Nanobody variants against a helix-turn-helix protein

The target is a helix-turn-helix type 11 domain-containing protein from Gammaproteobacteria.

Target sequence: MNISSDAKKKFDIIHVLSRTKKPTLQYISNETGIPESTLKRQIANLRNEYGMSISFVRDDDAEGKGRLGFYILHDWGIIDRTEFMQHYLKIDGYIR

Starting nanobody, numbered sequentially along the chain: EVQLVESGGGLVQAGGSLRLSCVASGIIISDNVIAWYRQPPGNERDWVATIYKSDLNYADSVKGRFTVSRDNAKNTLYLQMNSLEPEDTATYYCWDYDNDIWGQGTLVTVSS

Here is the predicted structure of the unmutated complex.
């Protein structure tokens, strides 16, 4: 199965968001191998191109940490969650 | 045991307002990520809004019409819904992200 490099990045991000509680940008970067600046752009594209509802949730209680936070995937847009999880894990087995 | 109980649903005319409540037990509601979702008849659940501490996020479809607030003394989350439209008809749920616990839901019907 061949998918574009851009599609692979998007699918890897979706997978991390779907399986991890309170993932920070750094955590997603480490898990996917995607640089943080590219991650921000790809997440914006997931919102704009796939219609996904992804919020960045800030933690205001931490001293000097009002700029820290994590991502939540609320709504999968045009992607069916069940079909994605079934196919992503089966198809990506050589890489994962 | 964590429980969330929604209330305040009912029948309302288009253009009207309604306030929903979500009473929490077994958690301190201000410590957790809590969200409102809605499920229109025959459709999947849609995200409405999320609150975490002082941070609020809204779905585009409800921005400017719906407002989330919290009363920490009552351990209660509110959803104020203004300028209601027939498309807002749904069962509204609150959800505790941290524990993955849903309330039973409260039905809102907006008539034209």
């Amino acid at each position: 199965m061949n998918i574009s490099s851009d599609a692979k990045k998007k699918f890897d991000i979706i997978h991390v968001l779907s399986r991890t509680k309170k993932p920070t940008l750094q955590y997603i970067s480490n898990e996917t191998g995607i640089p943080e600046s590219t991650l921000k752009r790809q997440i914006a594209n997931l919102r704009n191109e796939y219609g996904m509802s992804i919020s960045f949730v800030r933690d205001d209680d931490a001293e000097g940490k009002g700029r820290l936070g994590f991502y939540i995937l609320h709504d999968w847009g045009i992607i069916d969650r069940t079909e994605f999880m079934q196919h992503y894990l089966k198809i990506d087995g050589y890489i994962r | 045991e964590v429980q969330l109980v929604e209330s305040g649903g009912g029948l309302v005319q288009a253009g009207g307002s309604l306030r929903l409540s979500c009473v929490a037990s077994g958690i301190i509601i201000s410590d957790n990520v809590i969200a409102w979702y809605r499920q229109p008849p025959g459709n999947e659940r849609d995200w409405v809004a999320t609150i975490y501490k002082s941070d609020l996020n809204y779905a585009d479809s409800v921005k400017g019409r719906f407002t989330v607030s919290r009363d920490n003394a009552k351990n209660t989350l509110y959803l104020q819904m203004n300028s209601l439209e027939p498309e807002d008809t749904a069962t509204y749920y609150c959800w505790d992200y941290d524990n993955d616990i849903w309330g039973q839901g409260t039905l809102v019907t907006v008539s034209s």

Every structure and binding effect here is computed, not measured.

Q: The binder's Asp31 (CDR1) has no stable target contact, while Asp55 (CDR2) rests on the target's Arg58 and hydrogen-bonds to its backbone. Do D31N and D55H leave predicted binding unchanged?

A: No, it goes up, and both mutations are kept. Asn31 makes no contact. His55 stays against Arg58 but now hydrogen-bonds to the target's Asp60. Shedding negative charge near this acidic loop may help, though neither mutation is tested alone.

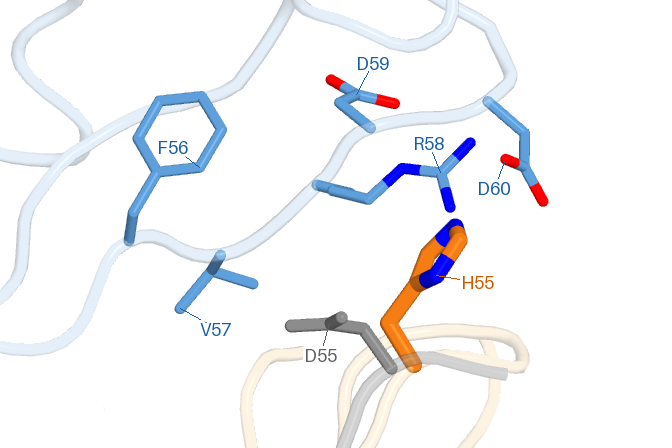
D55H beside target Arg58 and Asp60, with the old side chain gray, the new one orange and target residues blue. Throughout, dashed lines are the polar contacts of just the one model drawn; the text counts only contacts that most of the models share.

Q: The binder's Val33 (CDR1) contacts target Phe70. In CDR3, Asp98 forms a salt bridge with target Lys22, and Asp100 grazes Lys21. Is predicted binding enhanced by V33I, D98G and D100S?

A: No, it is greatly diminished. Ile33 also reaches target Ile72, but Gly98 offers only a backbone hydrogen bond to Lys21, and Ser100 loses touch. Hydrogen bonds from binder Thr50 to target His74 and binder Tyr97 to Lys21 also vanish. The cost may come from these combined losses.

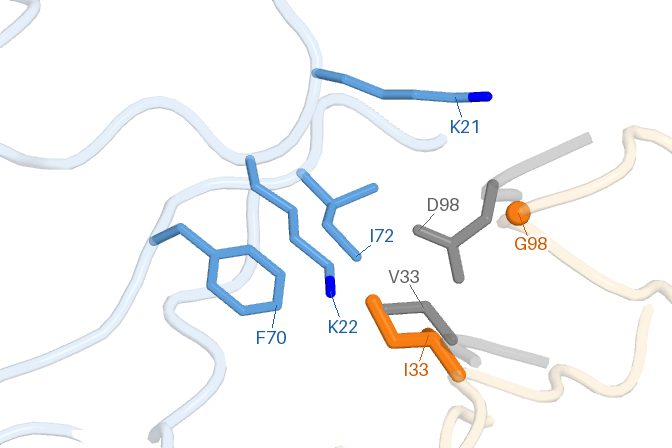
V33I and D98G with target Lys21, Lys22, Phe70 and Ile72.

Q: The binder's Ser54 (CDR2) brushes target Asp60. Tyr97 (CDR3) lies against target Lys21, Lys22 and Ile72, with backbone hydrogen bonds involving both lysines. Which direction does predicted binding move with S54D and Y97S?

A: Sharply downward, and no reliable binding arrangement emerges. Asp54 could be repelled by Asp60, but this variant cannot separate that from the loss of the tyrosine.

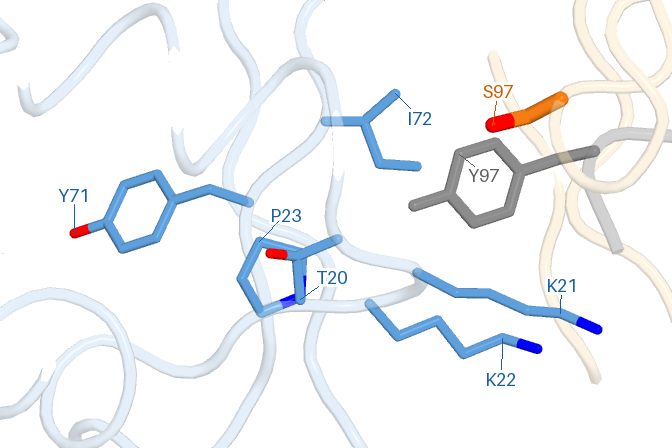
Y97S near target Lys21, Lys22 and Ile72.

Q: The binder's Lys53 (CDR2) forms salt bridges with target Asp59 and Asp61, while Ser54 and Tyr97 sit as before. Do K53A, S54T and Y97I leave predicted binding unchanged?

A: No, it drops steeply, and the binder's placement is uncertain. Alanine cannot pair with the aspartates, a plausible cost, although the other mutations may contribute.

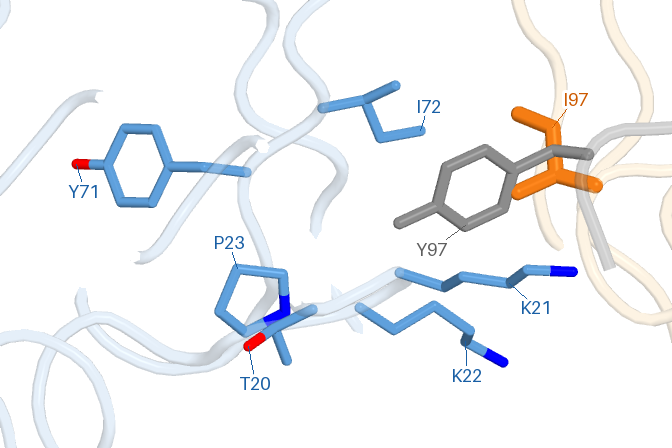
Y97I near target Lys21, Lys22 and Ile72.

Q: The binder's Ile28 and Ser30 (CDR1) make no lasting contact, and Asn57 (CDR2) touches target Ser55. Is predicted binding enhanced by I28T, S30R and N57F?

A: Yes, and all three join the best design so far. Thr28 makes no contact and Arg30 skims target Asp61. Phe57 covers target Ser55, Val57 and His74, so a broad ring on this strand surface is the likeliest contributor. The binder's His55 also gains contact with target Val57 and the Arg58 backbone, though its Tyr97 leaves Ile72 and its Tyr37 loses a hydrogen bond to His74.

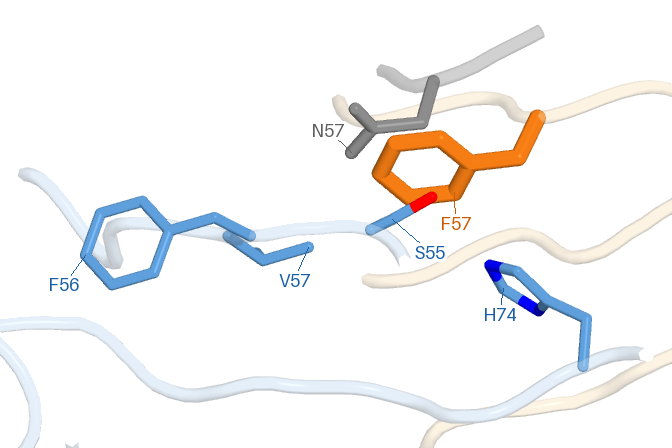
N57F with target Ser55, Val57 and His74.

Q: The binder's Phe57 now covers that patch, and Tyr97 still contacts target Lys21 and the Lys22 backbone. Which direction does predicted binding move with F57L and Y97I?

A: Far downward. Leu57 touches only target Ser55, and Ile97 keeps just a backbone hydrogen bond to Lys21. Leucine is hydrophobic but may lack the breadth to reach target Val57 and His74. Its effect is not isolated here.

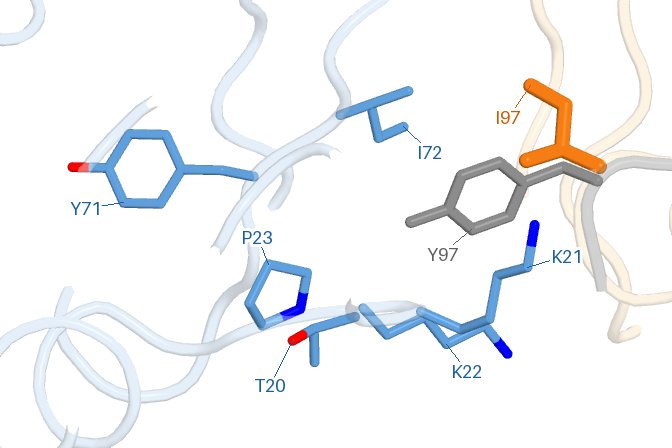
Y97I beside target Lys21 and Lys22.

Q: In CDR2, the binder's Thr50 touches and hydrogen-bonds to target His74, while Tyr52 lies against target Val57 and Phe70 and hydrogen-bonds to Asp59. Tyr97 adjoins the target lysines. Do T50I, Y52F and Y97W leave predicted binding unchanged?

A: No, it falls heavily, without a trustworthy model of the complex. Two hydrogen-bonding hydroxyls disappear from CDR2 and a larger ring enters CDR3. Lost bonding to His74 or crowding could be responsible.

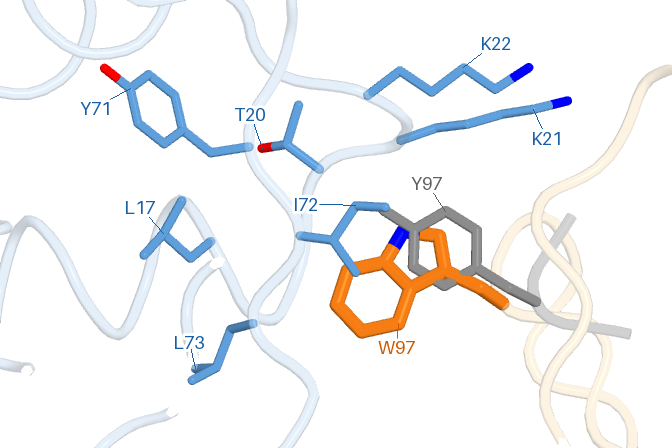
Y97W near target Lys21, Lys22 and Ile72.

Q: The binder's Asn32 and Ile34 (CDR1) have no persistent target contact. Is predicted binding enhanced by N32D and I34L?

A: No, it is essentially unaltered, and the pair is not kept. Neither new residue touches the target, which may explain the tolerance. The binder's Asn31 gains a backbone hydrogen bond to target Lys22 without evident benefit.

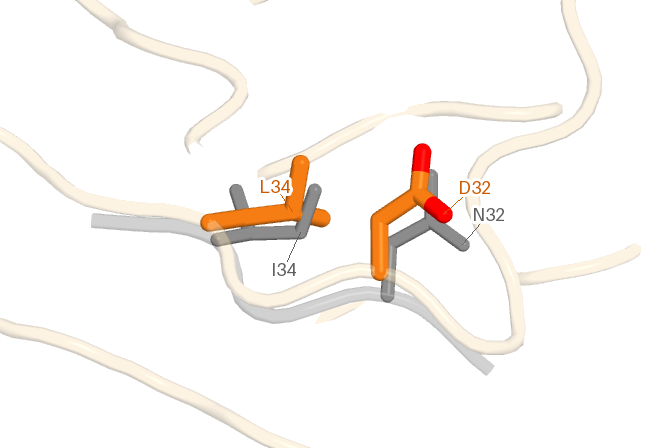
N32D and I34L, with no target residue close enough to draw.

Q: The binder's Ile34 makes no contact, while Tyr97 touches target Lys21 and forms backbone hydrogen bonds involving Lys21 and Lys22. Which direction does predicted binding move with I34L and Y97S?

A: Upward, and both are carried forward. Neither new residue holds a target contact, and binder Asn31 bonds to Lys22 just as in the previous, neutral variant. The contacts therefore do not explain the gain. Tyr97 is dispensable here, which casts more suspicion on S54D in the earlier pairing with Y97S.

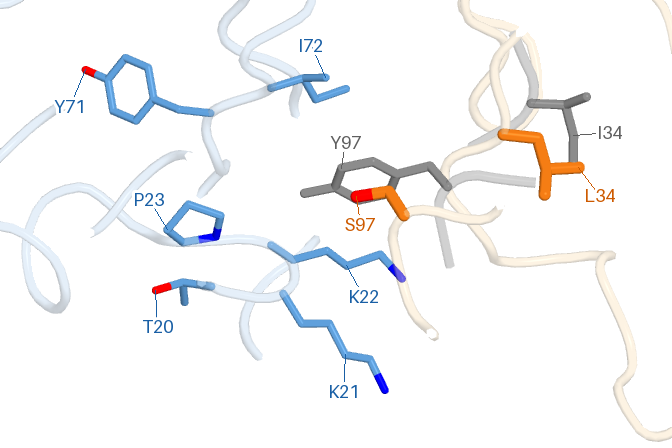
Y97S and I34L, with target Lys21, Lys22 and Ile72 drawn.

Q: The binder's Tyr52 now contacts target Lys22, Val57, Asp59 and Phe70, hydrogen-bonding to Asp59. Asp98 rests on target Lys21 and pairs with Lys22. Do Y52F and D98G leave predicted binding unchanged?

A: Yes, about unchanged, so the best design so far stands. Phe52 keeps the same neighbors without the hydrogen bond, and Gly98 only grazes Lys21. The ring at 52 seems to matter more than its hydroxyl, and the Asp98 salt bridge appears optional here.

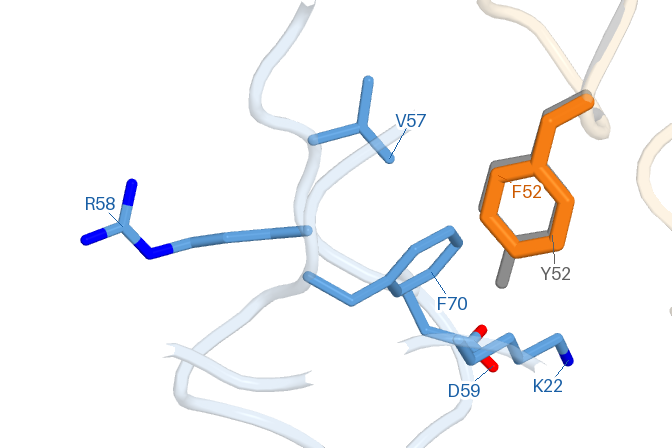
Y52F among target Lys22, Val57, Asp59 and Phe70.

Q: The binder's His55 touches target Val57 and hydrogen-bonds to the Arg58 backbone, while Phe57 spans target Ser55, Val57 and His74. Is predicted binding enhanced by H55S and F57Q?

A: No, it is strongly diminished. Binder Ser55 scarcely reaches target Val57 and Arg58, and Gln57 contacts only target Ser55. Binder Tyr52 also loses Lys22. Removing both rings probably leaves the strand around target Val57 poorly covered.

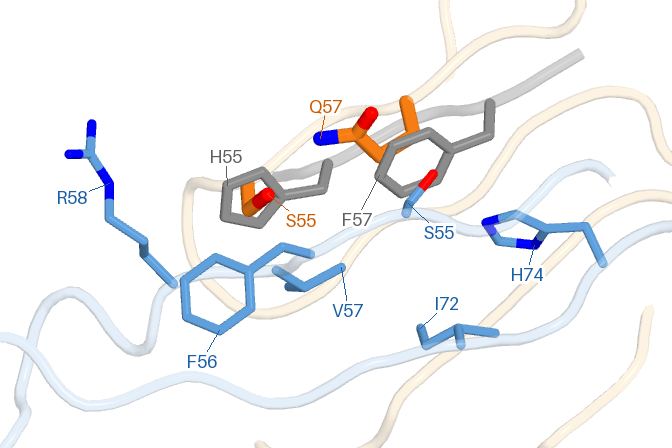
F57Q and H55S with target Ser55, Val57, Arg58 and His74.

Q: The binder's Val33 sits against target Phe70 and Ile72, and Tyr52 shares Phe70 while reaching Lys22, Val57 and Asp59. Which direction does predicted binding move with V33E and Y52W?

A: Steeply downward, with no dependable placement. Glutamate would bring charge onto a hydrophobic patch, and tryptophan may be too bulky beside it. Either could be the cause.

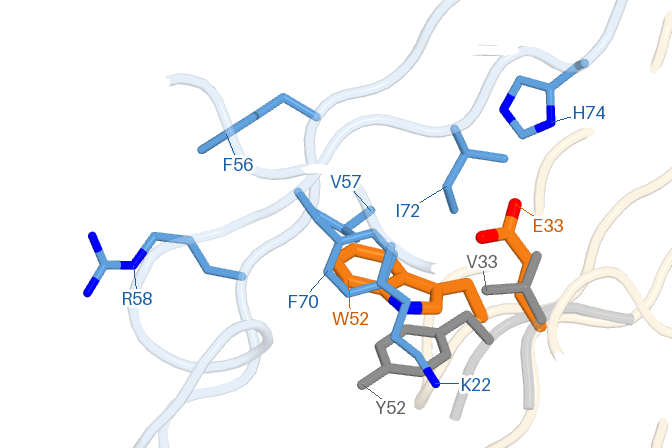
Y52W and V33E laid onto the earlier design's pose, with target Val57, Phe70 and Ile72.

Q: The binder's Tyr52 and Phe57 both touch target Val57, while Asp100 has no stable contact. Do Y52P, F57Y and D100Y leave predicted binding unchanged?

A: No, it goes far down, and the complex is poorly defined. Proline removes the aromatic ring at 52 and may distort CDR2, so this says little about either new tyrosine.

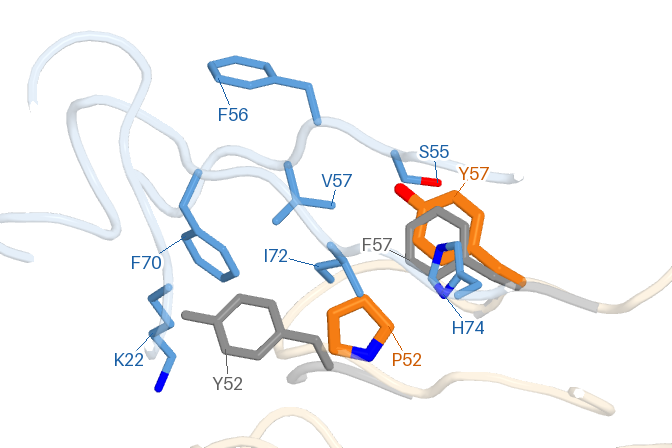
F57Y and Y52P laid onto the earlier design's pose, with target Val57, Phe70 and His74.

Q: The binder's Thr50 hydrogen-bonds to target His74, and Tyr52 lies among target Lys22, Val57, Asp59 and Phe70. Is predicted binding enhanced by T50V and Y52K?

A: No, it is much diminished, and no convincing arrangement is found. Valine mimics threonine's shape but lacks its hydroxyl, while lysine would put positive charge near Lys22 and a hydrophobic surface. Both are plausible costs.

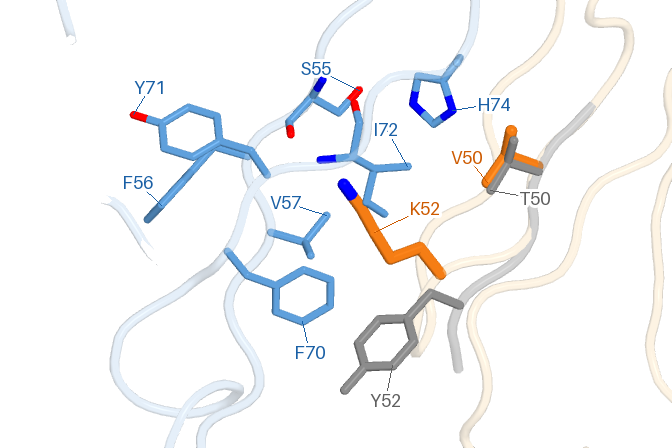
Y52K and T50V laid onto the earlier design's pose, with target Val57, Phe70 and His74.

Q: Next to the binder's Tyr52, which spans target Lys22, Val57, Asp59 and Phe70, Lys53 pairs with target Asp59 and Asp61. Which direction does predicted binding move with Y52L and K53N?

A: Markedly downward. Leu52 retains only Lys22 and Phe70, and Asn53 loses contact. Binder Val33 leaves Phe70 and Asp98 loses its salt bridge. A new bridge from binder Asp100 to target Arg81 apparently cannot offset the reduced packing and lost charge pairs.

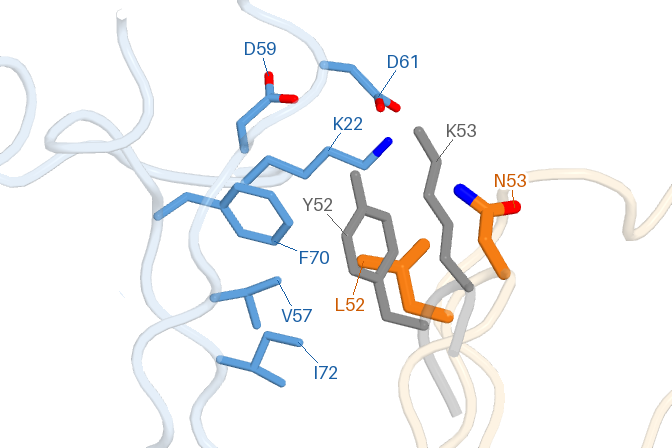
Y52L and K53N with target Lys22, Asp59, Asp61 and Phe70.

Q: The binder's Val33 and Tyr52 share target Phe70, and Asp98 pairs with target Lys22. Do V33M, Y52D and D98E leave predicted binding unchanged?

A: No, it declines sharply. Met33 touches only target Ile72. Asp52 and Glu98 form salt bridges with Lys22 and Lys21 respectively, but binder Lys53 loses its bridges to target Asp59 and Asp61. The new charge pairs seem a poor trade for those and for the packing around Phe70.

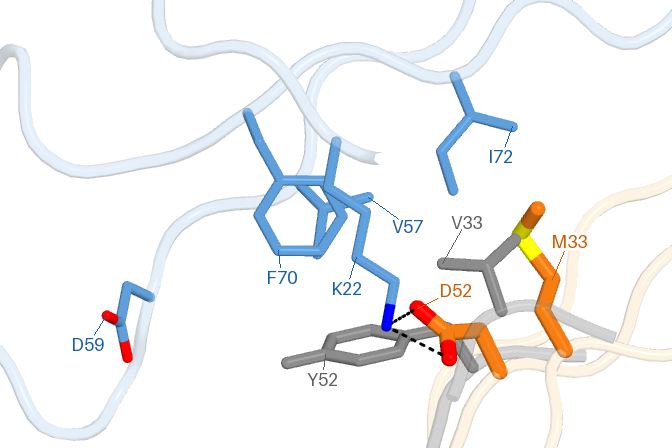
Y52D and V33M with target Lys22, Asp59, Phe70 and Ile72.

The best design overall carries I28T, S30R, D31N, I34L, D55H, N57F and Y97S. It is predicted to bind far better than the starting nanobody, with a confidently modelled interface.

Final sequence: EVQLVESGGGLVQAGGSLRLSCVASGITIRNNVLAWYRQPPGNERDWVATIYKSHLFYADSVKGRFTVSRDNAKNTLYLQMNSLEPEDTATYYCWDSDNDIWGQGTLVTVSS

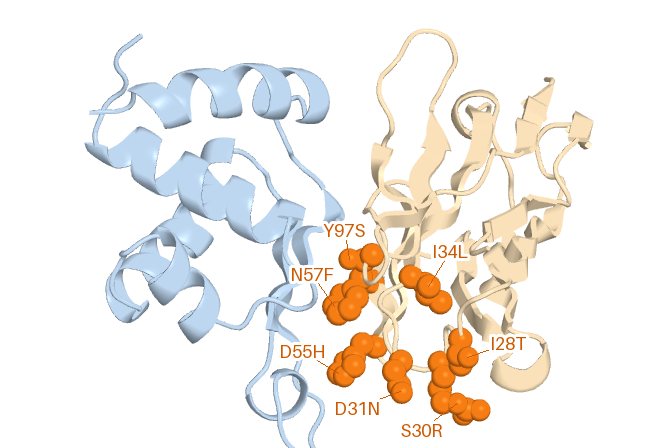
The final complex, with the target pale blue, the binder pale orange and side chains that differ from the start as orange spheres.

The predictions favor a binder that covers the target's strands with rings, chiefly from CDR2. That means tyrosine or phenylalanine at binder position 52 against target Val57 and Phe70, phenylalanine at 57 across target Ser55, Val57 and His74, and histidine at 55 beside Arg58. The binder's compact, hydrophobic Val33 meets Phe70 and Ile72. Its Thr50 hydroxyl and framework residues Tyr37 and Trp47 engage His74, while its positive Lys53 pairs with the target's Asp59 and Asp61.

CDR3 looks more forgiving, since serine can serve at binder position 97 and the Asp98 salt bridge can be spared. The predictions argue against losing the rings at binder positions 52 and 57, removing the charge at 53 or the hydroxyl at 50, and placing acids at 33 or 54. Because mutations always come in groups, these preferences remain inferences.